Interviewer: How does a small helical binder grip a surface that mixes oily side chains with acidic ones? Burying the first is favorable, but taking water from the second has a cost. Our target is a sporulation and cell division SsgA family protein from Pseudonocardiaceae.

The target sequence: MAANTVRQERFIDLLSERAPVLSRWSYSPDEPYSITVEFQTSPDDWITWVFARDLLLAGLQAPAGVGDVRFVPFEDEGDRLLLFQVESDQGRASWFLNRDDAEEFATMTLDAVPVGAESEHFDMDALIAGLTDV

The starting minibinder: SERLREALREFRENPGDMDLLVAAVRELIEQAEREGKELPSGIPKVDPDNLNFSQLMFAFTELVKILSQ

Predicted structure:
């Protein structure tokens, strides 16, 4: 049910941009292993990234990466930050997030679905039913 | 494909089996490549063997979603 979706909106700094970028973070218990992030590229356009929740949880503690996605916690002049980085054949994009905000979002997802309880929310039959070549 | 269908069936019957999950993810990746679909962020392009259970379940979920479009 969409009513259980965990959401957070925050302005973040994109290294290649001078202005803050609005981001939308979301987590649905129905997809308990996944986090979705949307970044606003223009007033009407958003770009979407999806990554493992486990990667965010690990990245809040120490540098962590899987595939094209990487998180690195750090401090800069007393500010607690989290580097979010995505790499592709077309280049690398990097964002700095407030680490306290990222920790808050992670906590909200864990309140909805604790680590180890993901399978209780995962309906494999429903997911597989969407495949067109069954 | 028949290999994908069989891998999914075996994993559904044993959803805690790490080897079956790896096999299912591998078949999903191969099917996505055959259909010309771009793989989701955060998924290794060639080797699911280095992923932990949570990461494999993430990959499984996102690959099924891509193939369901």
């Amino acid at each position: 049910m969409a009513a259980n979706t965990v959401r957070q909106e925050r302005f973040i700094d994109l290294l290649s941009e001078r202005a803050p970028v609005l981001s939308r973070w979301s987590y649905s218990p129905d997809e308990p292993y996944s986090i979705t992030v949307e970044f606003q590229t223009s007033p009407d356009d958003w770009i979407t990234w999806v990554f493992a929740r486990d990667l965010l949880l690990a990245g809040l503690q120490a540098p962590a990466g899987v595939g094209d996605v990487r998180f690195v916690p750090f401090e800069d002049e007393g500010d607690r930050l989290l580097l979010f980085q995505v790499e592709s054949d077309q280049g690398r994009a990097s964002w700095f997030l407030n680490r306290d905000d990222a920790e808050e979002f992670a906590t909200m997802t864990l309140d909805a679905v604790p680590v180890g309880a993901e399978s209780e929310h995962f309906d494999m039959d429903a997911l597989i039913a969407g495949l067109t070549d069954v | 494909s028949e290999r994908l269908r069989e891998a999914l069936r075996e994993f559904r019957e044993n959803p805690g089996d790490m080897d079956l999950l790896v096999a299912a993810v591998r078949e999903l990746i191969e099917q996505a490549e055959r259909e010309g679909k771009e793989l989701p962020s955060g998924i290794p392009k060639v080797d699911p063997d280095n992923l932990n259970f949570s990461q494999l379940m993430f990959a499984f979920t996102e690959l099924v979603k891509i193939l369901s479009q």

Designer: The structures and binding effects, however plausible, are all computed rather than measured. Each variant is built on the best design so far and compared with it.

Interviewer: After p.Leu8Val, p.Met57Phe and p.Phe60Lys, how well does the binder bind?

Designer: Probably far less well, with no reliable pose predicted. In the starting binder's third helix, Met57 rests on target Tyr33 and Phe122, and Phe60 on target Phe122, Met124, Leu127 and Ile128. Leu8 only grazes the target. A charge in that oily patch is a likely culprit, though the substitutions aren't separated.

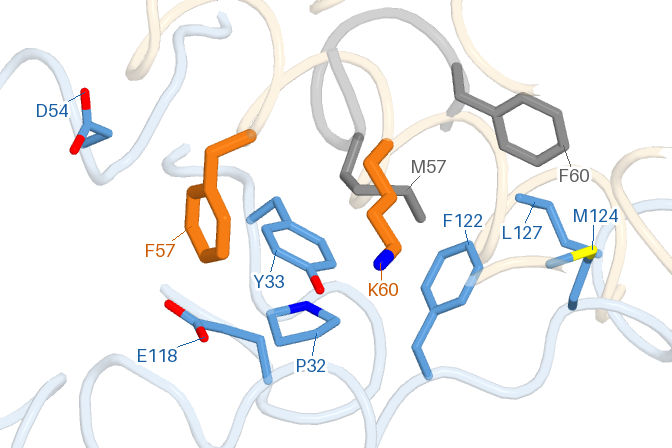
The p.Met57Phe and p.Phe60Lys substitutions are laid onto the earlier pose near target Tyr33, Phe122 and Leu127, with old side chains gray, new ones orange and target residues blue. Dashes in these pictures mark polar contacts in a single prediction; some don't hold up in repeat predictions, and the text doesn't count them.

Interviewer: Do p.Gly42Asp, p.Ser54Glu and p.Glu62His raise, lower or preserve binding?

Designer: They preserve it, by prediction. The binder's loop residue Asp42 settles against target Phe51, Val66 and Val69. However, Glu54 puts like charge beside target Asp54, and His62 gives up a hydrogen bond to target Ser34. Gains and losses may cancel.

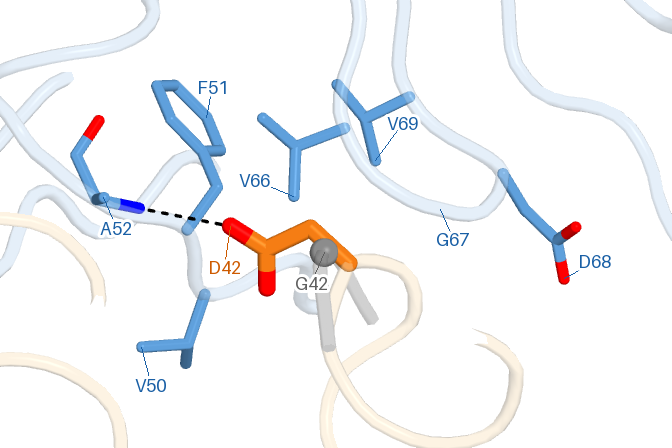
The p.Gly42Asp substitution is shown with target Phe51, Val66 and Val69.

Interviewer: Is the p.Met57Ile and p.Glu62Phe variant a weaker or stronger partner?

Designer: Much weaker, it appears: the prediction finds no convincing placement. Branched isoleucine may fit target Tyr33 and Phe122 less well than flexible methionine, or phenylalanine may crowd the spot where binder Glu62 meets target Ser34 and Val50.

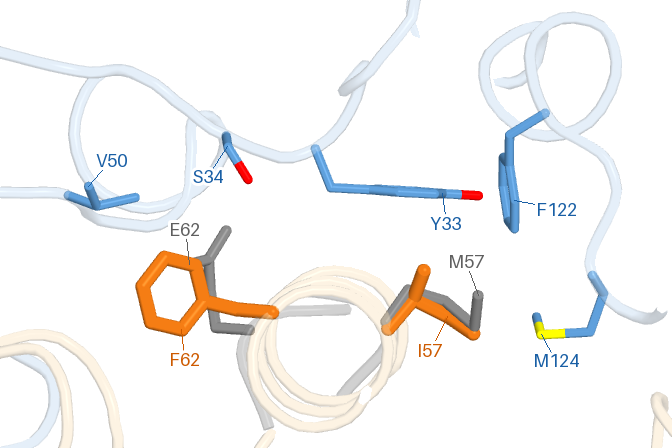
The p.Met57Ile and p.Glu62Phe substitutions are shown with target Tyr33, Ser34, Val50 and Phe122.

Interviewer: How does it bind with p.Arg5Gln and p.Glu62Asp?

Designer: Less well, the prediction says. In the binder's first helix, Arg5 hydrogen-bonds to the backbone of target Val134, whereas Gln5 holds nothing steadily. Asp62 likewise loses target Ser34 and Val50. Both replacements may simply be too short.

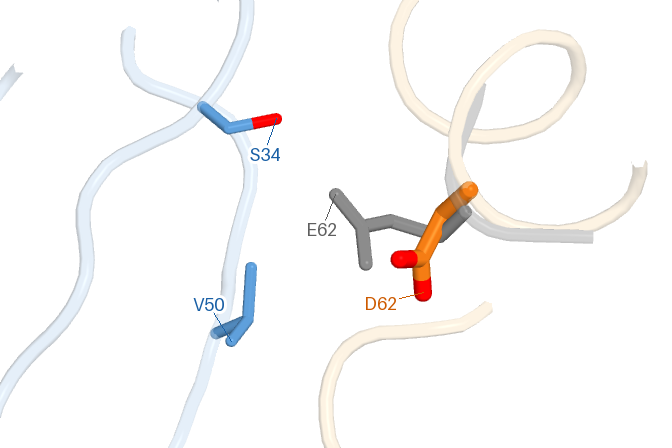
The p.Glu62Asp substitution is shown with target Ser34 and Val50.

Interviewer: What do p.Gln31Ile, p.Gly42Asp and p.Thr61Pro do to binding?

Designer: They lower it sharply in the prediction, leaving no dependable pose. Binder Gln31 is peripheral, and Asp42 was tolerated earlier. That casts suspicion on proline, which lacks the backbone hydrogen a helix needs and lands where binder Thr61 meets target Leu127.

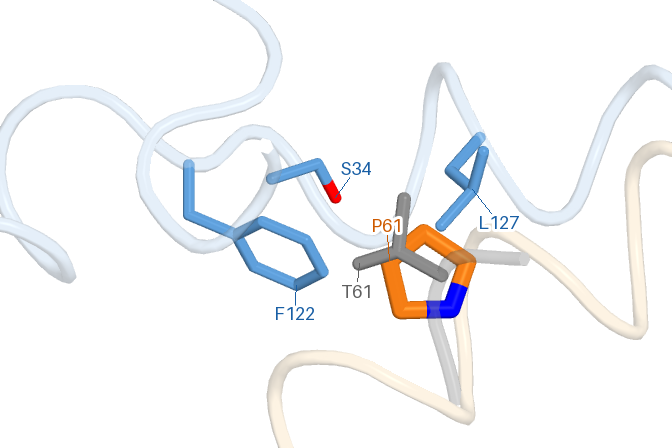
The p.Thr61Pro substitution is laid onto the earlier pose near target Ser34, Phe122 and Leu127.

Interviewer: Do p.Phe11Glu, p.Met57Leu and p.Phe58Ile make a weaker or stronger partner?

Designer: A far weaker one, as modelled, and the pose shifts. Binder Leu57 keeps methionine's partners, but Glu11 lets go of target Met124. Binder Phe58 spans target Tyr33, Ser34, Val50, Phe51 and Ala52, while Ile58 misses Val50 and Phe51. Losing both rings plausibly costs too much packing.

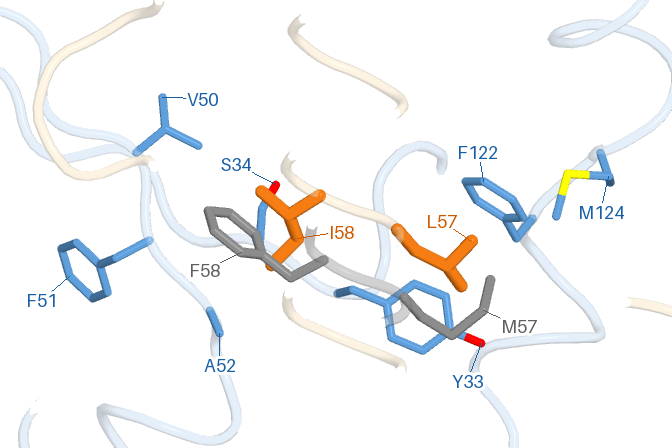
The p.Phe58Ile and p.Met57Leu substitutions are shown with target Tyr33, Val50, Phe51 and Phe122.

Interviewer: How well does it bind after p.Gln55Asn?

Designer: About as well as before, by prediction. The shorter amide keeps the hydrogen bond to target Asp54. It leaves target Val66, but binder Leu51 picks up that contact, perhaps compensating.

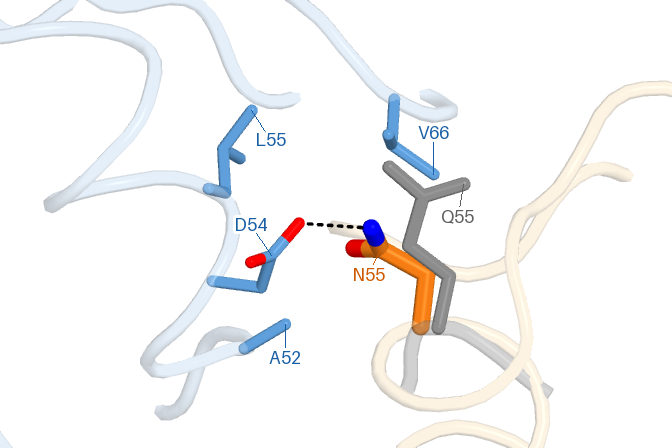
The p.Gln55Asn substitution is shown with target Asp54 and Val66.

Interviewer: Is binding raised, lowered or preserved by p.Gly42Arg, p.Gln55Lys and p.Phe60Leu?

Designer: Lowered, computationally. Binder Arg42 reaches target Val50, and Lys55 forms a salt bridge with target Asp54. Yet Leu60 retains only target Met124 from the patch that phenylalanine covers. The new charge pair may not repay that lost burial.

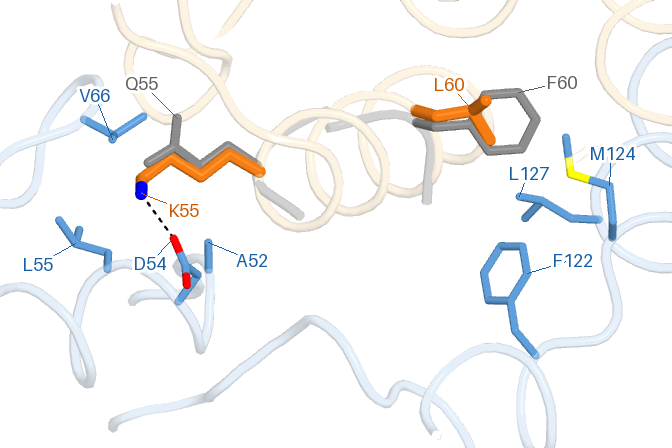
The p.Phe60Leu and p.Gln55Lys substitutions are shown with target Asp54, Phe122, Met124 and Leu127.

Interviewer: Is the p.Lys45Arg variant weaker or stronger?

Designer: Apparently neither, in the prediction. Lys45, in the binder's loop, has no lasting partner, while arginine pairs with target Asp68. That salt bridge may barely offset the water each charge gives up.

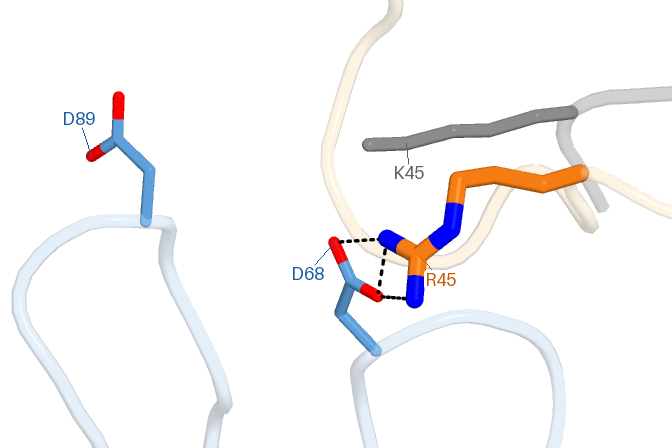
The p.Lys45Arg substitution is shown with target Asp68 and Asp89.

Interviewer: And how does it bind after p.Gly42Ser?

Designer: Its predicted binding is about the same. Where glycine only brushes the target, serine hydrogen-bonds to the backbone of target Val50 and touches Phe51. Binder Arg5 meanwhile loses its bond to target Val134. The starting design remains the best design so far.

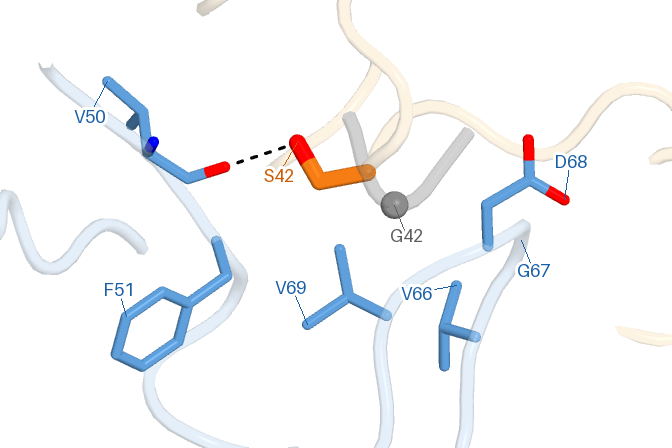
The p.Gly42Ser substitution is shown with target Val50 and Phe51.

Interviewer: What is the effect of p.Pro15Thr and p.Ser41Pro?

Designer: They raise predicted binding, and both carry forward. Binder Thr15 makes fuller contact with target Met124. Pro41 keeps serine's contact with target Trp49, adds Val69 and Val86, and forms a backbone-to-backbone hydrogen bond with Asp68. Proline may steady the loop in a fitting shape, though the pair shares the credit.

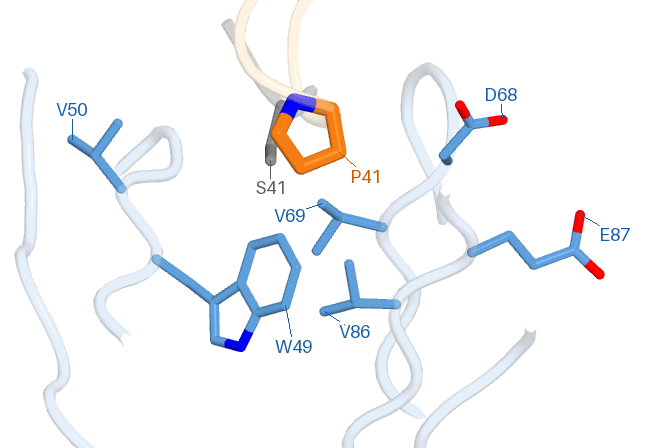
The p.Ser41Pro substitution is shown with target Trp49, Asp68, Val69 and Val86.

Interviewer: Is a variant with p.Leu8Tyr, p.Phe60Ala and p.Lys65Leu weaker or stronger?

Designer: Much weaker, it appears from the prediction. Binder Tyr8 reaches target Met124 and Ile128, but Ala60 abandons the oily patch. Leu65 trades a salt bridge with target Glu31 for contact with Leu127. The new packing seems a poor replacement for the ring and the charge pair.

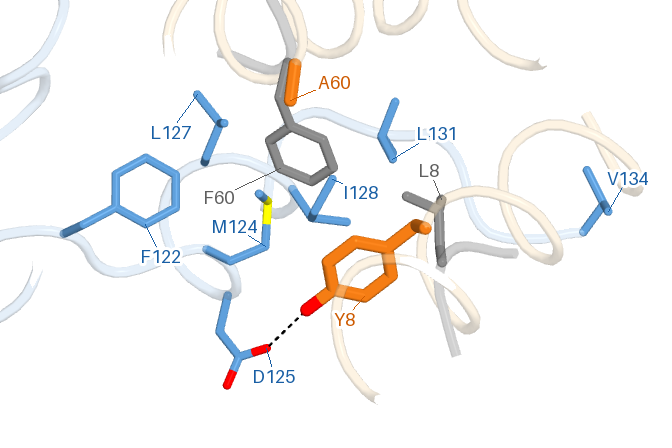
The p.Leu8Tyr and p.Phe60Ala substitutions are shown with target Phe122, Met124, Leu127 and Ile128.

Interviewer: After p.Pro44Arg, how well does it bind?

Designer: Probably better, and this variant becomes the best design so far on that prediction. Binder Pro44 only skims target Val66 and Gly67. Arginine lies against target Asp68, forms a salt bridge with it and hydrogen-bonds to the backbone of Glu87. Combining these interactions may be what distinguishes it from arginine at binder position 45.

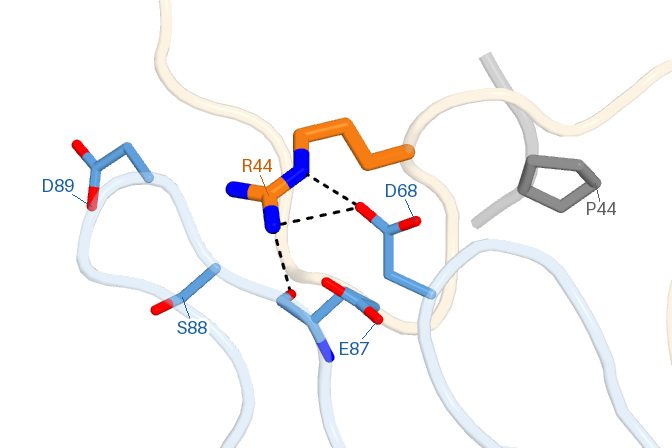
The p.Pro44Arg substitution is shown near target Asp68, Glu87 and Asp89, with the old binder laid onto the new pose.

Interviewer: Does p.Thr61Ile raise, lower or preserve binding?

Designer: It is expected to preserve it. Isoleucine keeps threonine's contacts with target Phe122 and Leu127 and adds Tyr33. The contacts don't explain why this earns nothing, and the binder keeps Thr61.

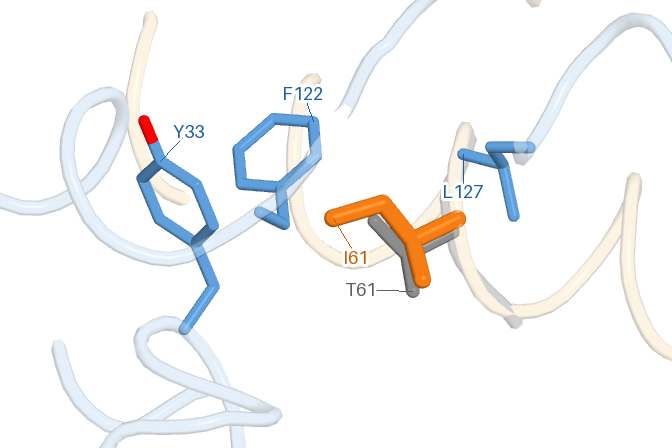
The p.Thr61Ile substitution is shown with target Tyr33, Phe122 and Leu127.

Interviewer: Do p.Leu4Tyr, p.Phe58Tyr and p.Ala59Val give a weaker or stronger partner?

Designer: Stronger, as modelled, so all are kept. Binder Tyr58 retains the ring's packing and adds a hydrogen bond to the backbone of target Val50, suggesting that a hydroxyl suits this strand. Neither binder position 4 nor 59 holds the target before or after, but they could contribute indirectly.

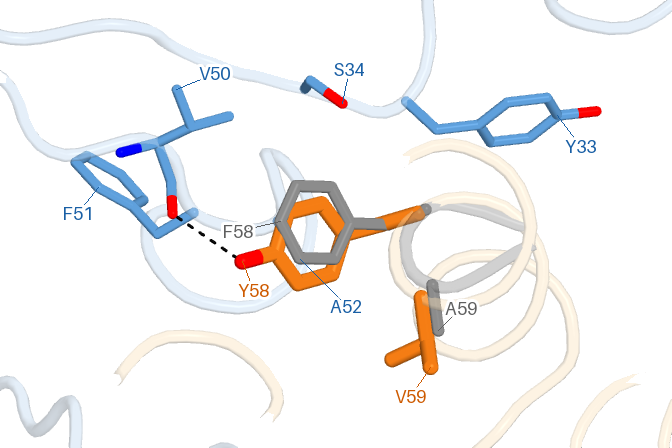
The p.Phe58Tyr and p.Ala59Val substitutions are shown with target Tyr33, Val50 and Phe51.

Interviewer: How does it bind following p.Arg5Asn and p.Tyr58Leu?

Designer: Probably far less well, since no trustworthy complex is predicted. Binder Arg5 holds target Thr132, Asp133 and Val134, which asparagine may be too short to reach. Leucine offers neither tyrosine's broad face nor its hydroxyl. Either loss could matter.

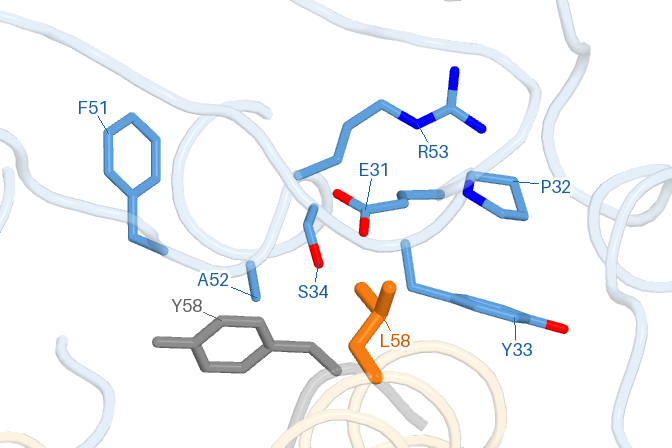
The p.Tyr58Leu substitution is laid onto the earlier pose near target Tyr33, Ser34, Phe51 and Ala52.

Interviewer: Which way do p.Pro40Ile and p.Gly42Ser move binding?

Designer: They raise it in the prediction, giving a new best design so far. Binder Ile40 just grazes target Val50, where proline had no steady contact. Ser42 bonds to the Val50 backbone and nestles against target Phe51 and Val69, while binder Lys45 now pairs with target Asp68. Serine alone made little difference earlier, so any benefit may depend on the remodelled loop.

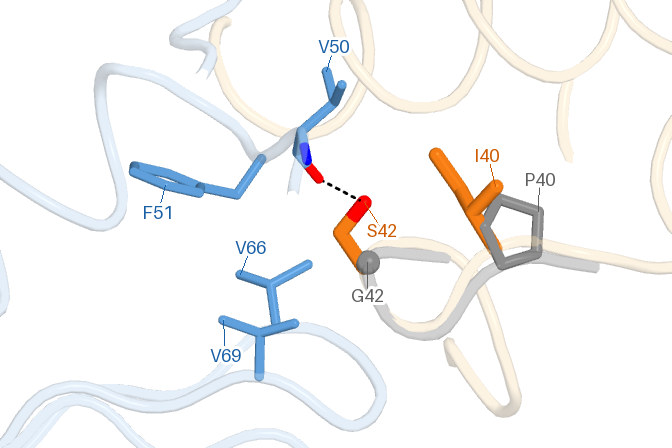
The p.Gly42Ser and p.Pro40Ile substitutions are shown with target Val50, Phe51 and Val69.

Interviewer: Is the p.Ser42Val variant a weaker or stronger partner?

Designer: Far weaker, the prediction indicates. Valine still touches target Phe51 and Val69 but cannot make serine's hydrogen bond, and binder Tyr58 loses a bond to the Phe51 backbone. Glycine managed without a hydroxyl, so valine's branched bulk against that polar strand edge is probably part of the problem.

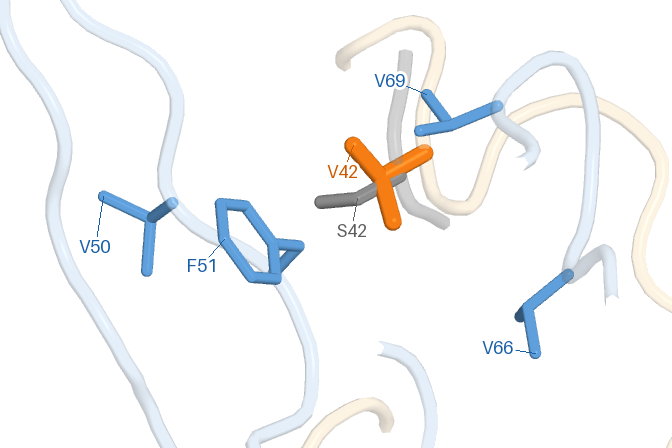
The p.Ser42Val substitution is shown with target Val50, Phe51 and Val69.

Interviewer: After p.Phe11Leu and p.Ser42Tyr, how well does it bind?

Designer: Much less well, by prediction. Binder Leu11 still meets target Met124. Tyr42 extends its packing to target Ala52, Leu55 and Val66 but forfeits the bond to Val50, and binder Arg5 slips from target Thr132 and Asp133. The large ring may nudge the binder out of place, though Leu11 could contribute.

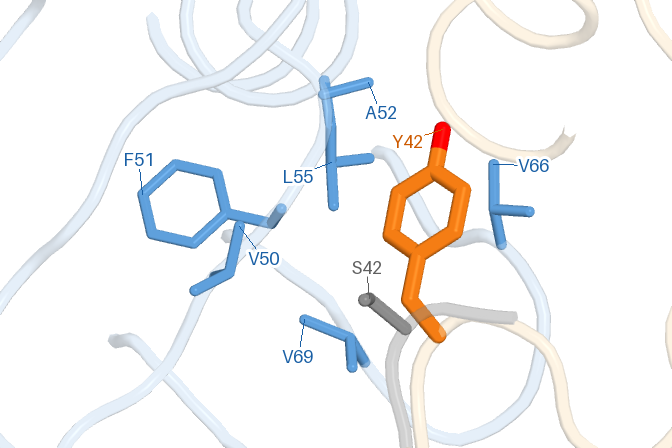
The p.Ser42Tyr substitution is shown with target Val50, Phe51, Leu55 and Val66.

Interviewer: Which design is best overall?

Designer: The one carrying p.Leu4Tyr, p.Pro15Thr, p.Pro40Ile, p.Ser41Pro, p.Gly42Ser, p.Pro44Arg, p.Phe58Tyr and p.Ala59Val. It is predicted to bind far better than the start, with a confidently modelled interface.

Its sequence: SERYREALREFRENTGDMDLLVAAVRELIEQAEREGKELIPSIRKVDPDNLNFSQLMYVFTELVKILSQ

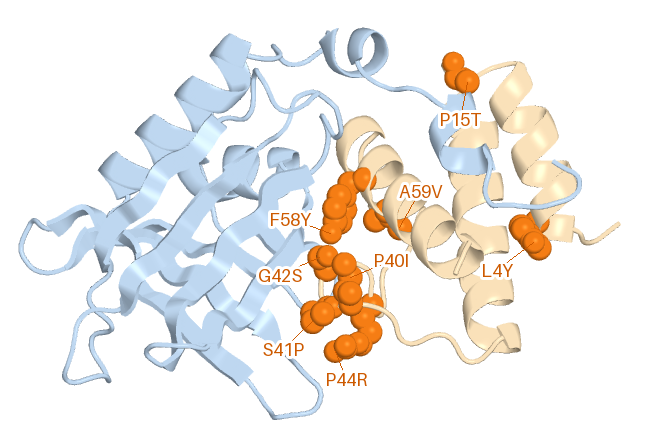
The whole final complex is shown with the target pale blue, the binder pale orange and side chains that differ from the start as orange spheres.

Interviewer: What does this target want from a binder?

Designer: The predictions favor an unbroken third helix bearing aromatic rings: Tyr58 across target Tyr33 and Val50 to Ala52, and Phe60 on target Met124 and Leu127. Binder Met57 and Val64 extend the oily face, flanked by an amide at 55 for target Asp54 and Lys65 for target Glu31. From the first helix, they favor Phe11 on target Met124 and a long Arg5 reaching the target's tail.

In the binder's loop, they favor Pro41 against target Trp49, a small hydrogen-bonding Ser42 at the Val50 backbone, and Arg44 engaging target Asp68 and Glu87.

They disfavor valine and probably tyrosine at binder position 42. On the less certain evidence of combined substitutions, they also disfavor losing the rings at 58 or 60, shortening Arg5, putting charge into the oily face or placing proline within the third helix. Extra contacts alone do not ensure better predicted binding.